Designing a helical minibinder against a Clostridiaceae thioesterase

A phenylalanine on the target's C-terminal helix is the landmark of this site, sitting beside a stretch of β-sheet with lysines and arginines around it. The target is a thioesterase family protein from Clostridiaceae, and the binder is an 80-residue miniprotein that meets it with its first and third helices. All the structures here are models, and every shift in binding is computed, with nothing measured.

Target sequence: MELGMEHTSQFIVEEHHSAEFLGSGDLEVLATPALIAFLEKTCKDSIRPAMEKELTSVGIHIELDHLKASLIGAQIRCTSEVVAQEGKLIRFTVKAESNGSLIAQGKHTRAIVDRERFLAGLNK

Starting binder: SSEEEEEKVFKVAGELFDEMDEAYYDNPNASREELFEIFEKIYKKYRKKLSGKAAEKLERMFAHMWMAFLELIEEAEEEQ

Here is the predicted structure of the unmutated complex.
């Protein structure tokens, strides 16, 4: 992967993303685990075009500071940047923004795996 | 520096994961228990390259790598 690659995705906070719905809290605000899923998807999609079709990536580490609450209906802009690669591991910095404010930031690591090779191992 | 130590851990983690991935492919008949034992032996080899907090970070990364392999195995079994 090319270092410095950025990718941006946008998400709308819906009821099923809320802490109340997911059971991680009592408030109708964007749950941290849902925000993590948005950010992981942003990282996954960032590197998908540069990967051969038999390859996939899996998340193996995330550190996130969730700095501000977001209400249902808020638009969340998630941005990833590739900052390092070692073999099959790719490290990202991530941030999330809403209404021009930073609402979260952190780091994420994904591992590239060969899905076809992996499935072949199971069938033998 | 702290930054240099983090880069060393990331480099070692990359080598660890690559060897675990190859070991998975090379051991198609291993049970989950046997696979973990193989992975743990590999992990211990790489842990020796680090000490202190760096080794503790590698240990946490190894645990997540193992969980990722378990999730992939479960996904593949469900597709069968």
């Amino acid at each position: 992967m090319e270092l410095g690659m950025e990718h941006t995705s946008q998400f709308i906070v819906e009821e099923h993303h809320s802490a109340e719905f997911l059971g991680s809290g009592d408030l109708e605000v964007l749950a941290t685990p849902a925000l993590i899923a948005f950010l992981e998807k942003t990282c996954k999609d960032s590197i998908r075009p540069a990967m051969e079709k038999e390859l996939t990536s899996v998340g193996i580490h995330i550190e996130l500071d969730h700095l501000k609450a977001s209400l249902i209906g808020a638009q969340i802009r998630c941005t990833s940047e590739v900052v390092a690669q070692e073999g099959k591991l790719i490290r990202f910095t991530v941030k999330a923004e809403s209404n021009g404010s930073l609402i979260a930031q952190g780091k994420h690591t994904r591992a590239i795996v060969d899905r076809e090779r992996f499935l072949a191992g199971l069938n033998k | 520096s702290s930054e240099e130590e983090e880069e060393k851990v990331f480099k070692v983690a990359g080598e660890l994961f690559d060897e675990m991935d190859e070991a998975y492919y090379d051991n198609p008949n291993a049970s989950r228990e046997e696979l973990f034992e193989i992975f743990e032996k590999i992990y211990k080899k790489y842990r020796k390259k680090l000490s202190g907090k760096a080794a503790e970070k590698l240990e946490r990364m190894f645990a997540h790598m193992w969980m990722a392999f378990l999730e992939l195995i479960e996904e593949a079994e469900e597709e069968q």

That phenylalanine is target F118. The binder's third helix lies against it and the strand residues V58 and I60, while the first helix runs from target R91 past K88 to R117. Each trial alters the running best, initially the starting binder, and is compared with it.

The first trial is F17I. Binder F17, on the first helix, packs against target K88, L89, A111 and V113. The sequence containing F17I is predicted to bind far more loosely, and the change is dropped. The model cannot place this binder reliably, so there are no new contacts to read. Isoleucine is hydrophobic too, but shorter and β-branched, and probably cannot cover the surface the ring does.

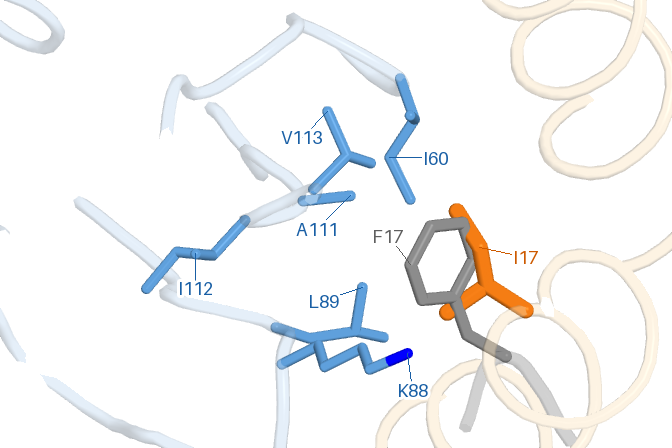
Binder F17I among target I60, K88, L89, A111, I112 and V113, with the old side chain in gray, the new one in orange and target residues in blue. Dashes in these pictures mark polar contacts in a single prediction; a bond that most other predictions lack is treated as absent in the text.

Trial 2 combines E7I and D21W on the first helix. Binder E7 forms a salt bridge with target R91, and D21 pairs with target K88 and R117. With both in place, the binder appears to underperform the running best in the prediction, and neither is kept. No dependable pose emerges. The lost charge pairs or the bulk of tryptophan could be responsible, and this trial cannot separate them.

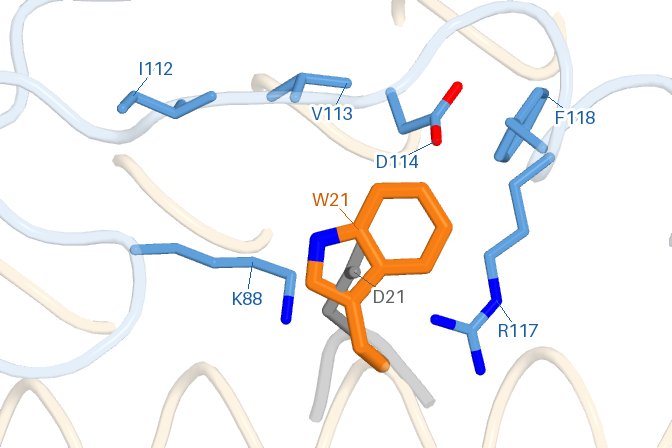
Binder D21W with target K88, V113, D114, R117 and F118 nearby.

Trial 3 is E22A, at a first-helix glutamate that only grazes target R117. Predicted affinity stays about level, and E22 remains. The alanine makes no persistent contact, which suggests that this position contributes little in the starting design.

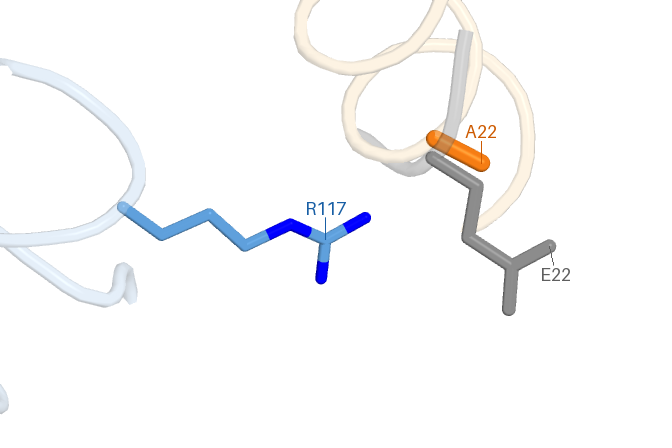
Binder E22A beside target R117.

Trial 4 makes E6H and F10L. Binder E6 pairs with target K107, while F10 lies across target A84, Q85, E86, L89, I90 and R91. The sequence containing them is expected to bind far more loosely and is set aside. Its placement on the target is uncertain. Leucine offers less flat surface than phenylalanine, and histidine gives up the negative charge, so either could be the cause.

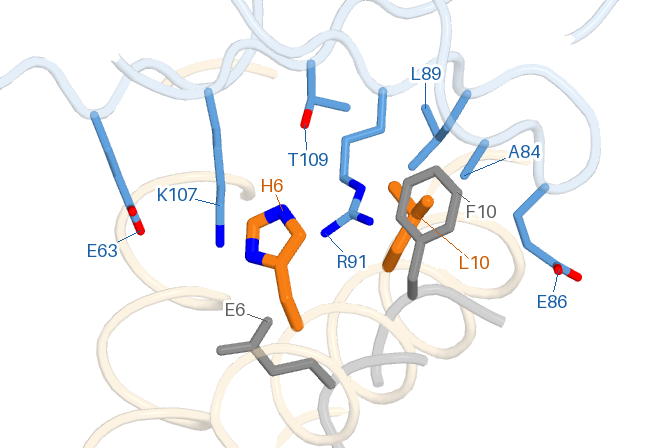
Binder F10L and E6H with target E63, A84, E86, L89, R91, K107 and T109.

Trial 5 brings G14N and Y24Q, both on the first helix. Binder G14 hardly reaches target E86 and L89. Y24 packs against target F118 and L122 and hydrogen bonds to the F118 backbone. With these changes, the binder is predicted to outbind the running best by a wide margin, and both are carried forward. N14 rests against target E86, G87 and L89 and hydrogen bonds to the K88 backbone. Q24 keeps the F118 contacts but lets go of L122. Binder F10 shifts toward target T109, and Y25 picks up target G121. Filling the gap at glycine is an appealing explanation, but this trial alone cannot assign the credit.

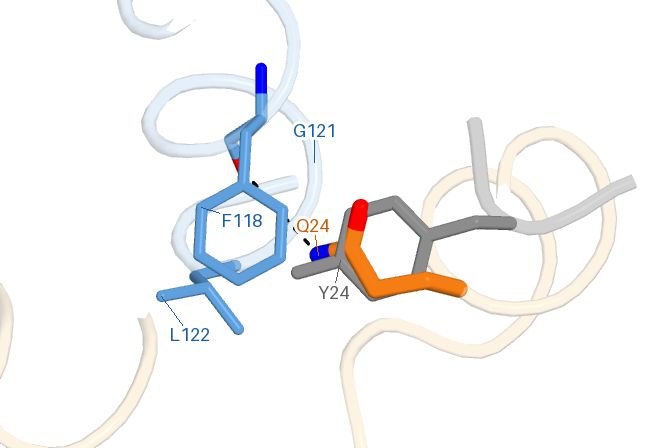
Binder Y24Q next to target F118, G121 and L122.

Trial 6 is Q80E at the binder's C-terminus, where the glutamine hydrogen bonds to target N123. Computed affinity is essentially flat, so Q80 stays. The glutamate finds no lasting partner. A hydrogen bond at an exposed chain end is probably worth little, since water competes for it.

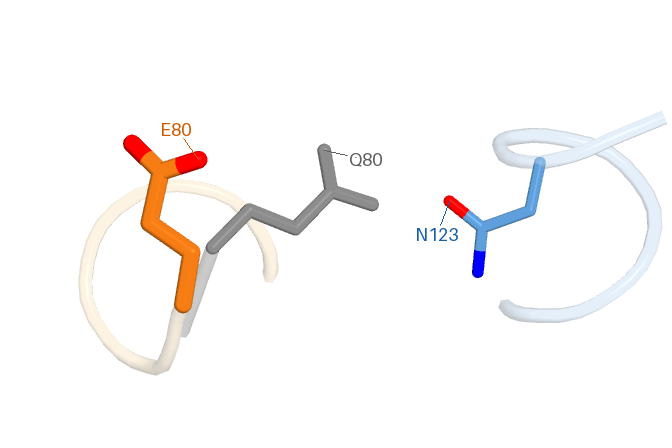
Binder Q80E near target N123.

Trial 7 pairs K11D with N14Q. Binder K11 lies against target E86, and N14 holds the K88 backbone while packing against the surrounding turn. The sequence containing this pair is modelled as binding more loosely and is not kept. D11 puts a negative charge close to target E86. Q14 still touches E86 and L89, but loses G87 and the hydrogen bond, perhaps because its amide extends too far. Repulsion and the missing bond are both plausible costs.

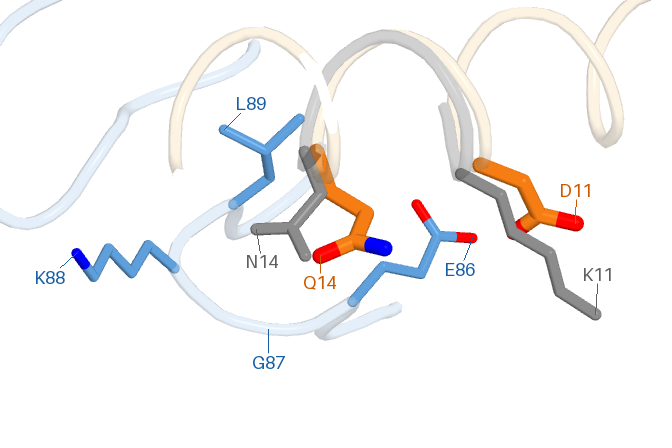
Binder N14Q and K11D facing target E86, G87, K88 and L89.

Trial 8 is Y25H, at the end of the first helix. The tyrosine packs against target R117, G121 and K124, with a backbone hydrogen bond to K124. With histidine in place, the binder is predicted to fall short of the running best, and Y25 stays. H25 retains only R117, so the smaller ring seems unable to span the end of the target helix.

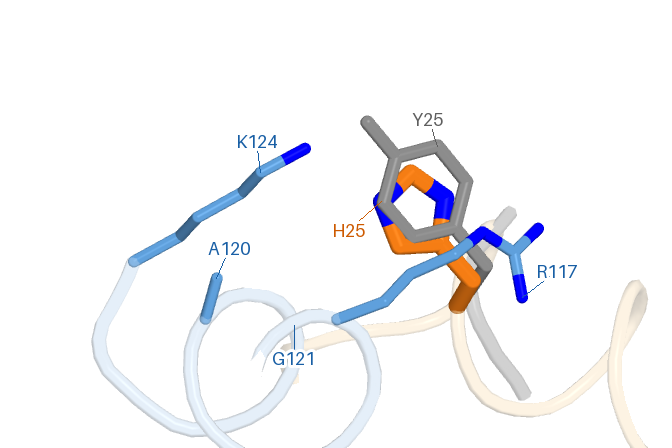
Binder Y25H alongside target R117, A120, G121 and K124.

Trial 9 is D21L, replacing an aspartate that in the running best forms a salt bridge with target K88. Predicted affinity goes up, and L21 is adopted. The leucine packs against K88, while binder F10 moves from target T109 back toward A84, Q85 and E86. Lysine has a long hydrocarbon stem, and covering it may be worth more than an exposed charge pair. Leucine also favors a helix more than aspartate does. The earlier tryptophan may have been too large, though E7I clouds that comparison.

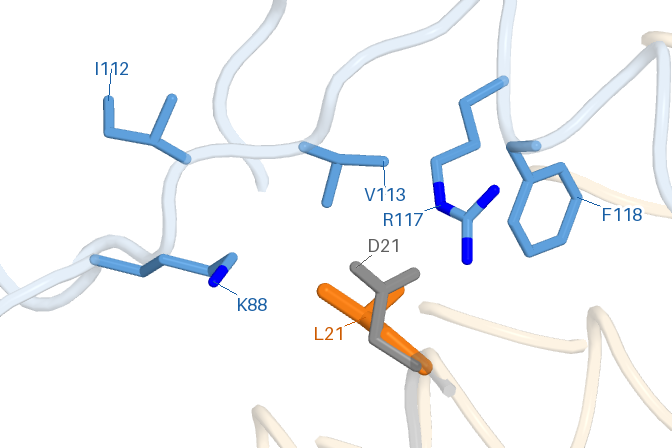
Binder D21L with target K88, I112, V113, R117 and F118.

Trial 10 is Y25S. The tyrosine now touches target A120 as well as R117, G121 and K124. The sequence containing Y25S is expected to bind more loosely, so tyrosine is retained. Serine makes no stable contact, and although binder H64 gains contacts at target I60 and H61, these apparently do not compensate. As with histidine, the likely problem is reach.

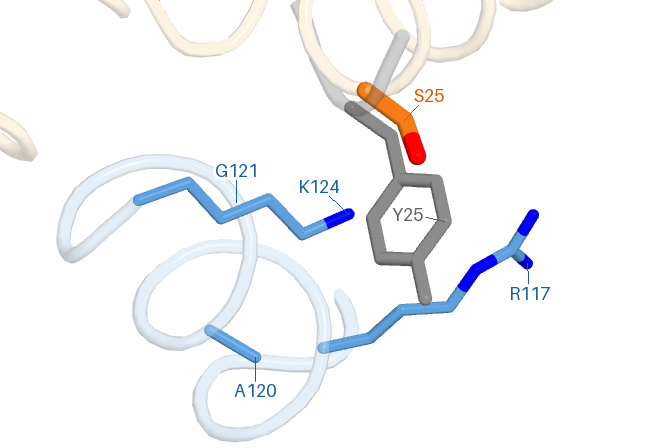
Binder Y25S with target R117, A120, G121 and K124 drawn around it.

Trial 11 makes L72K and I73Y on the third helix. Binder L72 sits against target V58, V113 and F118, and I73 also touches F118. With both in place, the binder falls far below the running best in predicted binding, and they are discarded. The model settles on no convincing arrangement. A charge would be costly in this hydrophobic patch, and the tyrosine may crowd it as well.

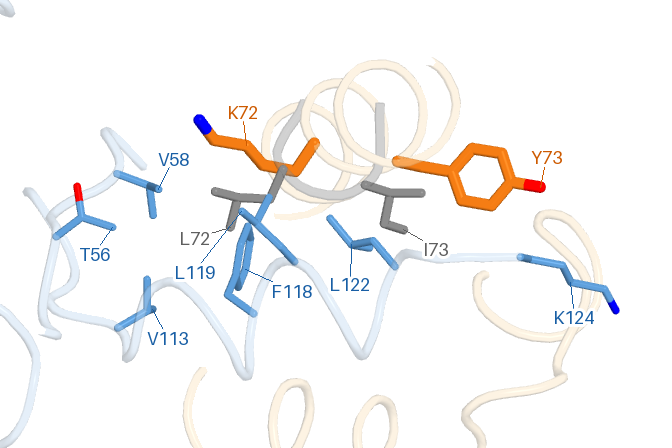
Binder L72K and I73Y near target T56, V58, V113, F118, L119, L122 and K124.

Trial 12 is L72Y alone, replacing the same leucine between target V58, V113 and F118. Computed affinity drops steeply, and L72 stays. Again there is no trustworthy pose, but this time a single position accounts for the result. Taken with the lysine, it suggests a snug, nonpolar space that tolerates longer, polar-tipped side chains poorly.

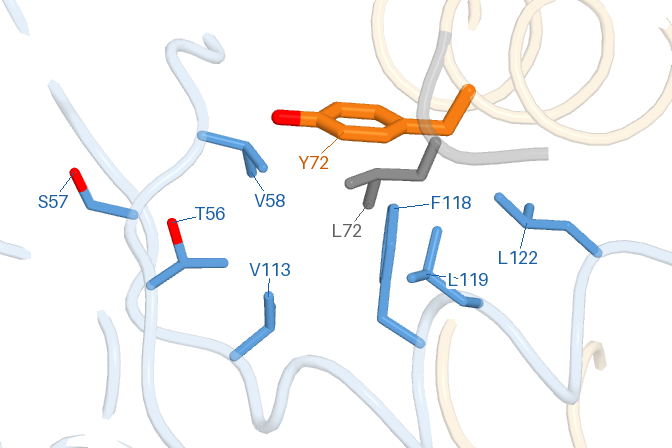
Binder L72Y among target T56, S57, V58, V113, F118, L119 and L122.

Trial 13 combines S1D and Q24F. Binder S1 has no regular contact with the target, while Q24 packs against F118 and hydrogen bonds to its backbone. The sequence containing these changes is predicted to bind more loosely, and neither is adopted. D1 stays clear of the target. F24 packs against F118 and L122 but cannot make the hydrogen bond, and neighboring Y25 loses target G121 and K124. Position 24 is the likelier cause, although it is not tested alone.

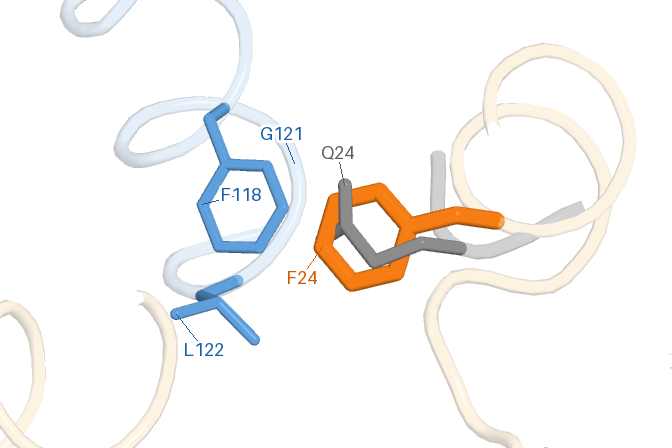
Binder Q24F against target F118, G121 and L122.

Trial 14 is N14G, which restores the starting residue where asparagine touches target E86 and L89 and bonds to the K88 backbone. With glycine in place, the binder appears in the prediction to underperform the running best by a long way, so N14 remains. G14 only brushes the turn, the hydrogen bond is gone, and Y25 again loses G121 and K124. This isolates position 14 and supports a major role for asparagine in the gain from trial 5. Its amide probably anchors the helix, which glycine would also leave more flexible.

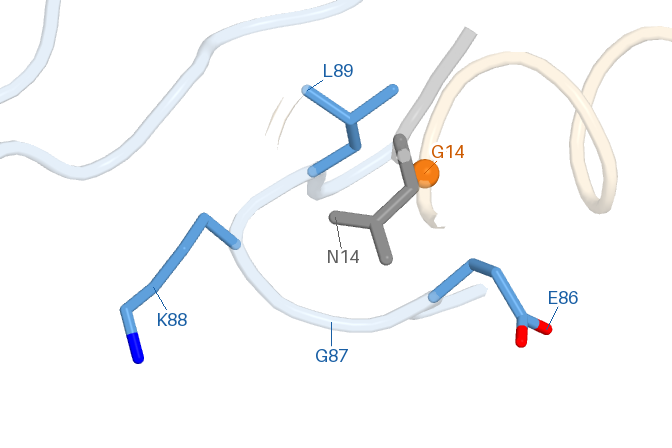
Binder N14G opposite target E86, G87, K88 and L89.

Trial 15 is H64M on the third helix, where the histidine rests on target I60. Predicted affinity rises, and M64 is carried forward. The methionine lies along target I60, H61 and I62. On the first helix, E6 gains a salt bridge with target R91 and F10 swings toward T109. A flexible, nonpolar side chain probably follows this strand more closely than a rigid, polar ring can.

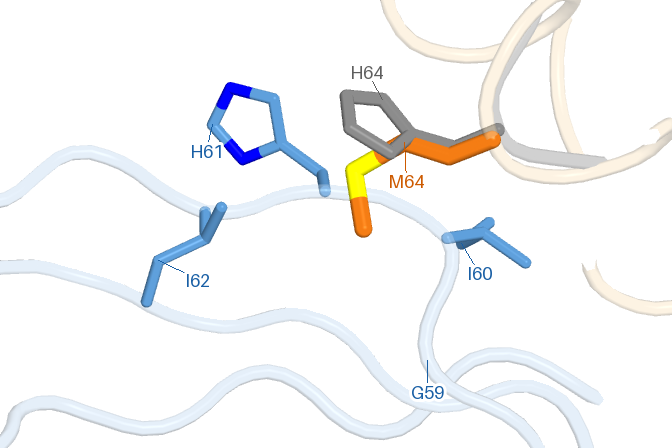
Binder H64M along target G59, I60, H61 and I62.

Trial 16 pairs P28A with E77K. Binder P28, in the loop after the first helix, touches target K124, and E77 on the third helix has no consistent partner. The sequence containing them is predicted to bind about as tightly as the running best, which stands. A28 touches target L122 instead, K77 makes no lasting contact, and Q24 loses its hydrogen bond to the F118 backbone. That bond may therefore be dispensable, or its loss offset.

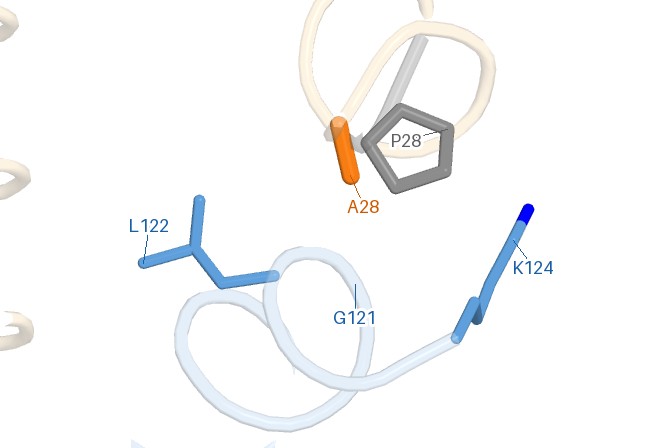
Binder P28A near target G121, L122 and K124.

The best design overall comes from trial 15 and carries G14N, D21L, Y24Q and H64M. It is predicted to bind far more tightly than the starting binder, with a confidently modelled interface.

Final binder: SSEEEEEKVFKVANELFDEMLEAQYDNPNASREELFEIFEKIYKKYRKKLSGKAAEKLERMFAMMWMAFLELIEEAEEEQ

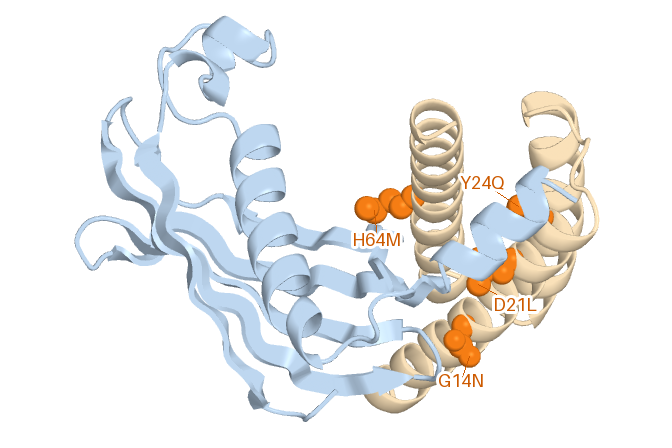
The whole final complex, with the target in pale blue, the binder in pale orange and the side chains that differ from the start as orange spheres.

The predictions favor a binder that fits this target's hydrophobic surfaces closely: phenylalanine at binder position 17 against target A111 and V113, leucine at 72 against V58, V113 and F118, leucine at 21 along K88, and methionine at 64 along I60 to I62. They also favor asparagine at 14, bonded to the target's K88 backbone, and tyrosine at 25, reaching from R117 to K124. Phenylalanine at 10, glutamates at 6 and 7 and glutamine at 24 are sensible to keep, though each was only changed alongside another residue. Positions 22, 28, 77 and 80 look tolerant of the changes tried. The things to avoid are shrinking 17 or 25, leaving glycine at 14, putting a bulky or charged side chain at 72 and, less certainly, placing an acid at 11 beside target E86.